# Shaping a nanobody against a BrnT family toxin

The target is a bacterial BrnT family toxin: METVFRWDQAKARSNLRRHGVTFEEAASVFRDTLSVTIGDPLHSAEEDRFVTIGRSSRNRTLVVVHLDIRDAIRIISARLAARRERREYEEGTP

The starting binder is a nanobody: QVQLVESGGGLVQAGDSLRLSCAASGRTPVMYIMGWFRQAPGKERERVASIFLALDSIDYADSVKGRFTISRDNAKRTLYLQMNTLKPEDTAVYYCAAVALYNNWYWGQGTQVTVSS

Predicted starting complex, target first:
Amino acid sequence: METVFRWDQAKARSNLRRHGVTFEEAASVFRDTLSVTIGDPLHSAEEDRFVTIGRSSRNRTLVVVHLDIRDAIRIISARLAARRERREYEEGTP
Amino acid sequence: QVQLVESGGGLVQAGDSLRLSCAASGRTPVMYIMGWFRQAPGKERERVASIFLALDSIDYADSVKGRFTISRDNAKRTLYLQMNTLKPEDTAVYYCAAVALYNNWYWGQGTQVTVSS
């Protein structure tokens, strides 16, 4: 089953300008079987926001902010993981 | 190990304000969500306010909207909850919480807030 990705094109352009990451590359993080998604399990209100950290198709560790709406993932922002974030992701307890 | 320590609780009258602080100490992993929770006697713990740090996105329980404000001072590694127009219904132990990678939750010991009529 193919995951559907959606985003605002103006946000995608702004994100590329500010962070150097296309939303197409951000979407590729969701193919990383080792990616980690963080959300509020105690029920965020109407806006269930998530952070997913993982490796992109360009072999970079990204932090992707998204909403999960029905059968789609709406990407809101994406950036390279900071050094501490990448280290913690890469050093995840073996 | 990270430790979260709440302070600023106390006994106040309805209509008063209090400011809660939550300081992080020790080896602190990267946190992605931080928030305040409360638990009144005989009730389940409930979310009061939270910050989704990647967006600086804030969410409040309906019962506190307009009265409570969550904020953070990154330099001091401190989370705040400004509680205005307090009501007896706000009486509870208030807990600071944070979520790190792999959904690891960290909780403080709590601080009591008691609002009398």

The site spans the target's strands (including V36, I38, R49, V51, I53 and V65), a loop around L42, and a helix from R84 to G92. Numbering is sequential along each chain, and substitutions are always in the binder. All structures and outcomes here come from computation rather than experiment.

## CDR1 and CDR2 over the strands

Binder Y32 rests on target I38, V51 and I53. Would Y32R count as an affinity-maturing change? No, predicted affinity erodes sharply. No reliable pose emerges, plausibly because a charged side chain suits this hydrophobic patch poorly.

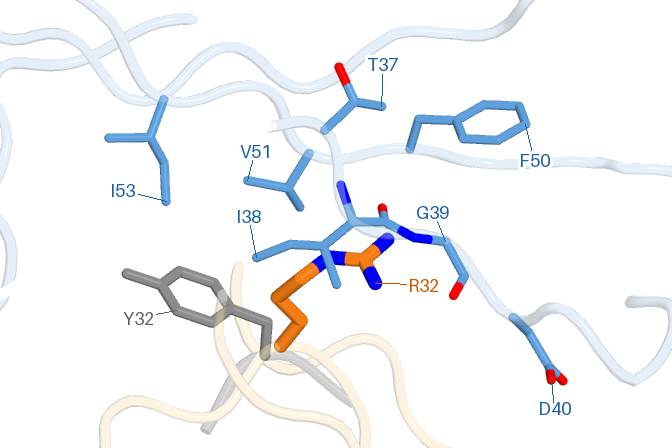
Y32R overlaid on the earlier pose near target I38, V51 and I53, with the old side chain gray, the new one orange and target residues blue. Each close-up shows one of several predicted models, with close polar atoms joined by dashes; the description keeps to bonds found in a majority of the models.

Binder P29 grazes target R84 and E88, while L55 lies against target V65 and I76. Do P29R and L55D together cost any binding? Yes, much of the predicted binding is lost, and the pose is uncertain. Aspartate against hydrophobic residues is a likely culprit, though arginine may contribute.

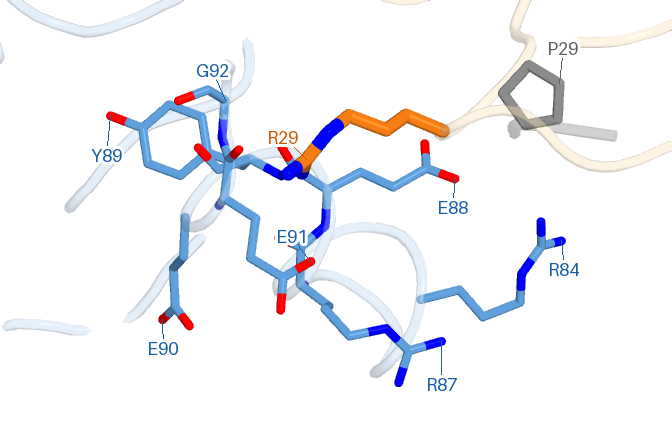
P29R overlaid on the earlier pose near target R84 and E88.

Binder F52 covers target R49, F50 and V51, and N103 hydrogen-bonds to the backbone of target T37. Would ordering F52L with N103D give a better binder? No, the prediction is an equivalent one. Leucine keeps R49 and V51, D103 finds no steady partner, and binder R47 gains target L42, perhaps offsetting the losses.

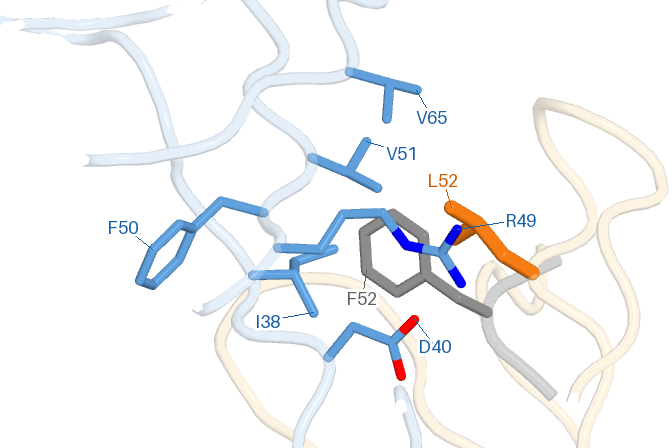
F52L beside target R49, F50 and V51.

True or false: F52H, replacing that same ring over target R49, F50 and V51, would outperform the current lead? False, it is expected to underperform. Histidine only skims the surface, while binder Y32 loses target V51 and L55 loses target I76. A smaller, more polar ring probably fills this spot less well.

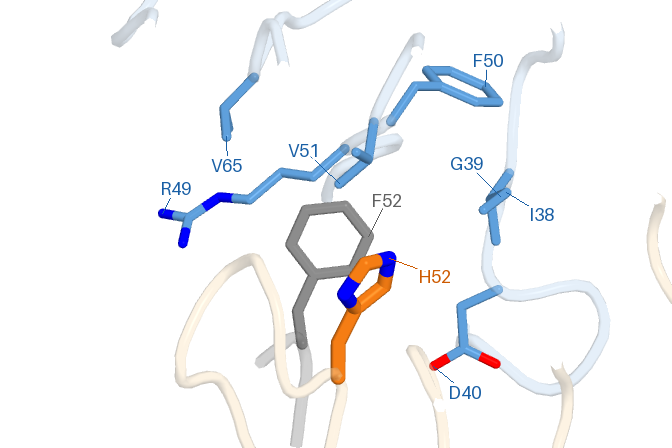
F52H beside target D40, R49 and V51.

Binder Y32 sits on the hydrophobic patch, I33 meets target G39 and D40, and V99 brushes target I38. What is the verdict on Y32E, I33L and V99A together? Unfavourable, with weaker predicted binding and no dependable pose. Charge at position 32 is again suspect, but the three effects cannot be separated.

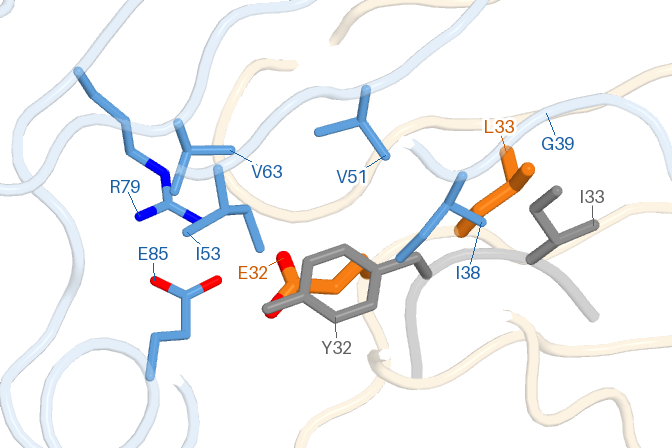
Y32E and I33L near target I38, G39, V51 and I53.

Does pairing I33T, next to target G39 and D40, with F52L, over target R49 to V51, improve binding? No, modelled binding worsens and the pose is unresolved. F52L was tolerated in another pairing, so suspicion falls on the polar threonine.

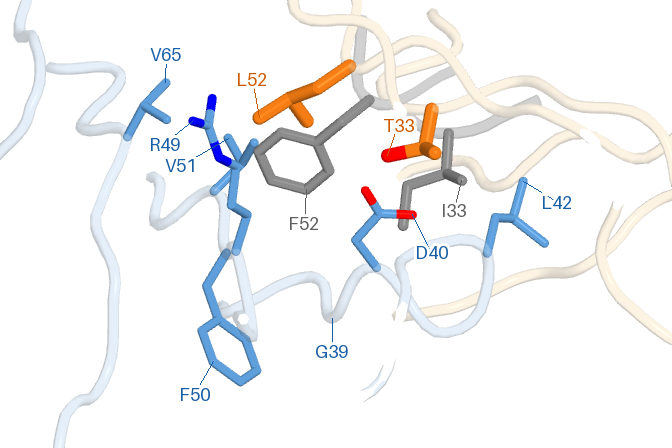
I33T and F52L near target G39, D40, R49 and V51.

Would I33V alone, at the same contact with target G39 and D40, mature affinity? Yes, predicted affinity rises, and this becomes the current lead. Valine itself touches little, but binder R47 and S50 gain target L42, and F52 gains target D40. A smaller, still nonpolar side chain may let its neighbours settle closer.

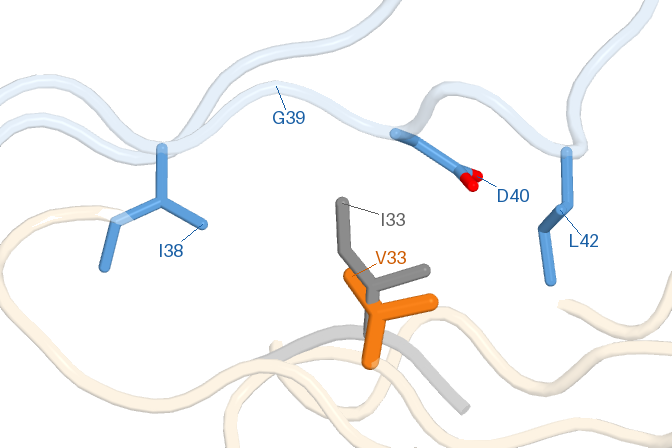
I33V beside target G39, D40 and L42.

## The helix, R49 and the loop

Binder P29 grazes the helix, S57 hydrogen-bonds to target R49, and L101 touches target V36, I53, E88 and Y89. Do P29V, S57E and L101M together cost any binding? No, they gain predicted binding, and all three are carried forward. E57 forms a salt bridge with R49, methionine trades V36 for target I38 and E85, and V29 stays peripheral. Charge pairing and methionine's reach could both help, but this step cannot divide the credit.

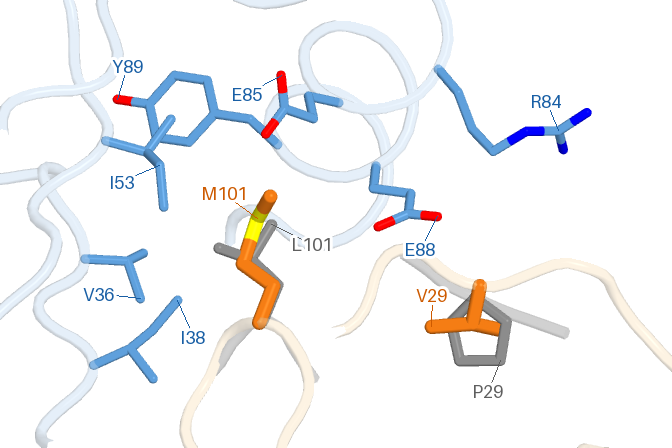
L101M and P29V near target I53, E85, E88 and Y89.

Binder E57 pairs with target R49, and W105 leans on target P41 and L42. Would ordering E57Q with W105F give a better binder? No, the two designs are predicted to be equivalent, so the current lead stays. Glutamine hydrogen-bonds to R49 and phenylalanine keeps both loop contacts, suggesting that neither the salt bridge nor the larger ring is essential.

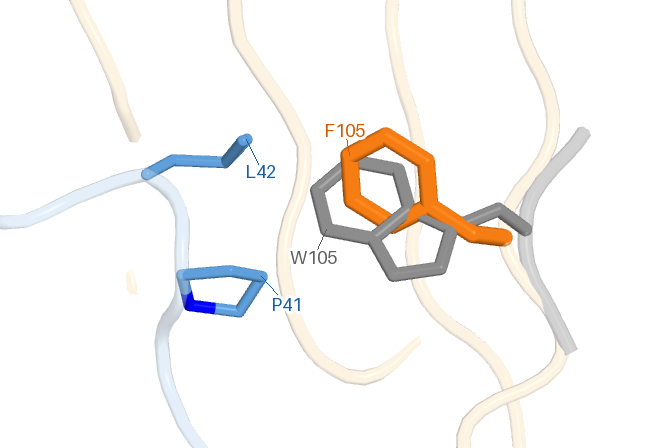
W105F beside target P41 and L42.

Binder F52 now spans target D40, R49, F50, V51 and V65. Binder D59 lies near the like charge of target D40 but bonds to target H43 and R49. Binder Y102 touches target V36 and G92 and hydrogen-bonds to the backbone of Y89 and T93. True or false: combining F52Y, D59N and Y102W would outperform the current lead? False, it is predicted to fall far behind. Y52 retains only R49 and N59 loses both bonds, while W102 lies against V36, Y89, G92 and T93. The damage probably comes from the CDR2 changes.

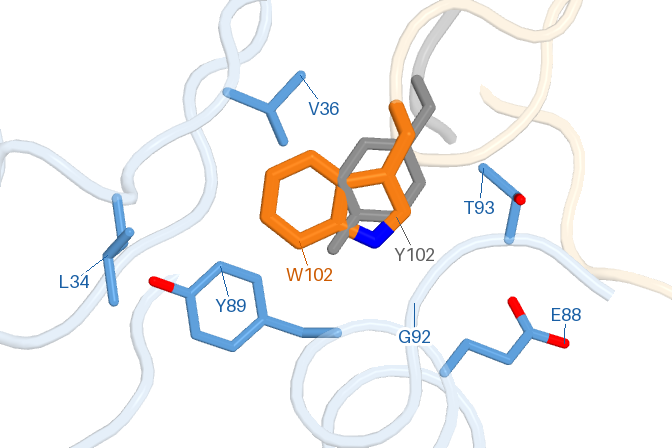
Y102W beside target V36, Y89, G92 and T93.

Binder T28 contacts target R84, V29 brushes target E88, and M101 nestles between target I38, I53 and the helix. What is the verdict on T28E, V29Y and M101H? Strongly unfavourable for predicted binding, with no trustworthy pose. Histidine may be too rigid and polar for methionine's niche, although either CDR1 substitution could share the blame.

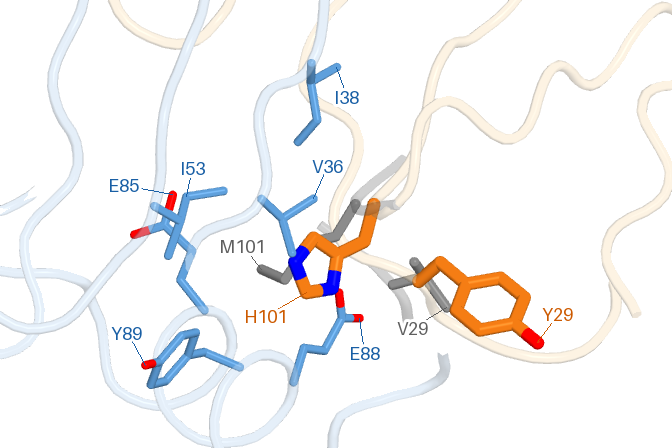
M101H and V29Y near target I53, E85, E88 and Y89.

Binder A54 only skims target V51 and V65, while Y102 lies by target V36 and G92, bonded to the backbone of Y89 and T93. Does A54P with Y102W improve binding? Yes, according to the prediction, and both join the current lead. Proline settles onto V51 and V65. Tryptophan covers V36, Y89, G92 and T93 and hydrogen-bonds to the backbone of target E88 and Y89. Binder R27 also gains a salt bridge with target E91. Fuller packing is a plausible reason, though neither substitution is tested alone.

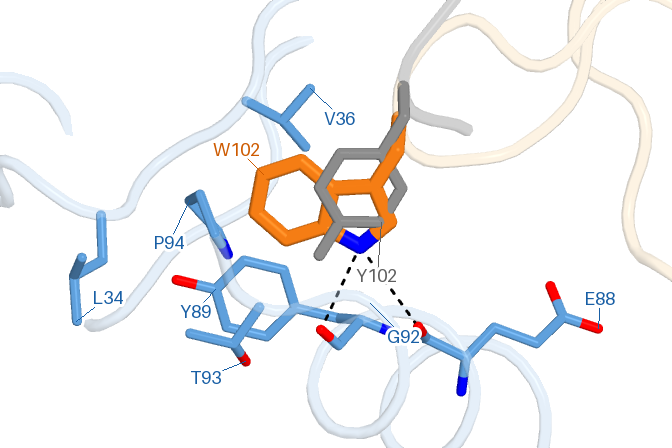
Y102W beside target V36, E88, Y89, G92 and T93.

## Between the strands and the helix

Binder Y32 now rests on target I38 and V51 and hydrogen-bonds to target E85. Would Y32W mature affinity? No, predicted affinity drops steeply. Tryptophan reaches target I53 but loses the E85 bond, and binder R27 and W102 lose their bonds to target E91 and E88, respectively. The bulkier ring may disturb the fit along the helix.

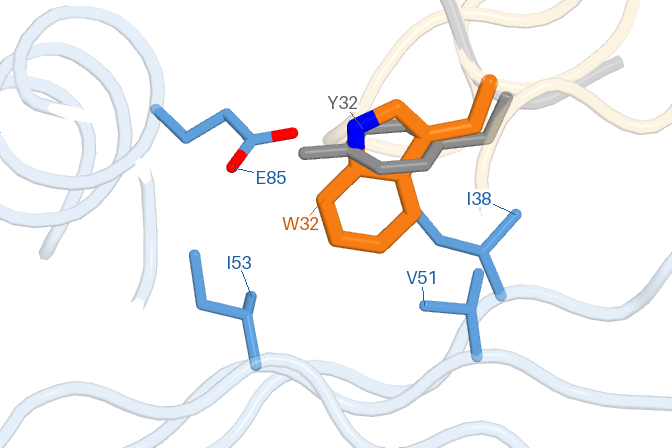
Y32W among target I38, V51, I53 and E85.

Binder M101 touches target I53, E85, E88 and Y89. Does reverting it with M101L cost any binding? Yes, predicted binding falls. Leucine regains target V36 but gives up E85. This step isolates methionine's advantage, which may come from a flexible, unbranched chain fitting better against the helix.

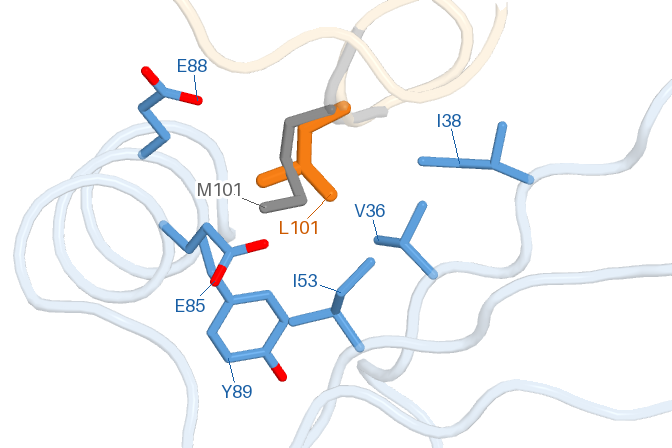
M101L among target V36, I53, E85, E88 and Y89.

Binder Y32 links target I38 and V51 with E85, S50 touches target L42, and L55 touches target V65. Would ordering Y32G, S50T and L55F together give a better binder? No, a far worse one is predicted, without a reliable pose. Removing the tyrosine probably leaves a cavity, though the two enlargements may also matter.

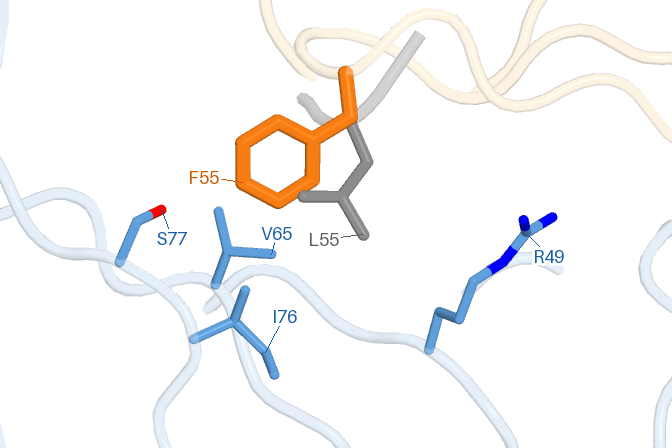
L55F overlaid on the earlier pose near target V65 and I76.

Binder F52 contacts target D40, R49 and F50, E57 pairs with R49, and A100 brushes target I38. True or false: F52R, E57M and A100L together would outperform the current lead? False, they are expected to do far worse, and no clear pose is found. Placing a positive charge beside R49 while removing its acidic partner is a likely cause, and L100 may add crowding.

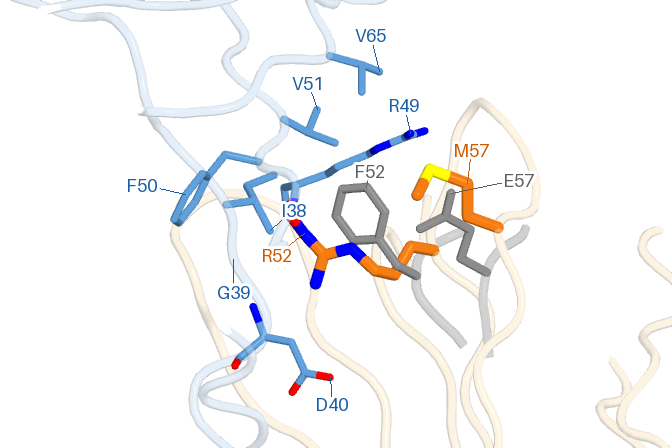
F52R and E57M near target D40, R49 and F50.

## The whole interface

The best design carries P29V, I33V, A54P, S57E, L101M and Y102W. It is predicted to bind far better than the start, with moderate confidence in the modelled interface.

Its sequence is: QVQLVESGGGLVQAGDSLRLSCAASGRTVVMYVMGWFRQAPGKERERVASIFLPLDEIDYADSVKGRFTISRDNAKRTLYLQMNTLKPEDTAVYYCAAVAMWNNWYWGQGTQVTVSS

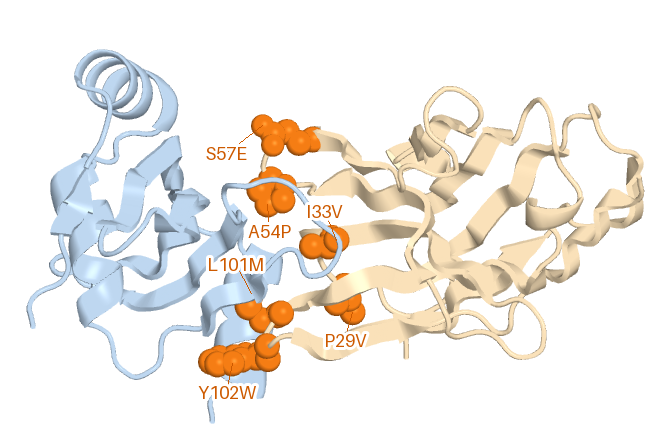
The final complex, with the target pale blue, the binder pale orange and side chains that differ from the start as orange spheres.

## What this target wants

The predictions favor hydrophobic cover for the target's strands, edged by polar bonds. Binder position 32 prefers tyrosine, which covers target I38 and V51 while bonding to E85. Position 52 suits phenylalanine, with leucine tolerated in one pairing, and position 33 prefers the small, nonpolar valine.

Along the target's helix, methionine beats leucine at binder position 101. Tryptophan at 102 and proline at 54, over target V51 and V65, are favored as a pair. Glutamate or glutamine at 57 can partner target R49, and either tryptophan or phenylalanine at 105 can cover the target's loop.

The clearest things to avoid are arginine or tryptophan at binder position 32 and histidine at 52. Combined substitutions also warn, less directly, against glutamate or glycine at 32, threonine at 33, tyrosine or arginine at 52, aspartate at 55, histidine at 101, and losing the aspartate at 59.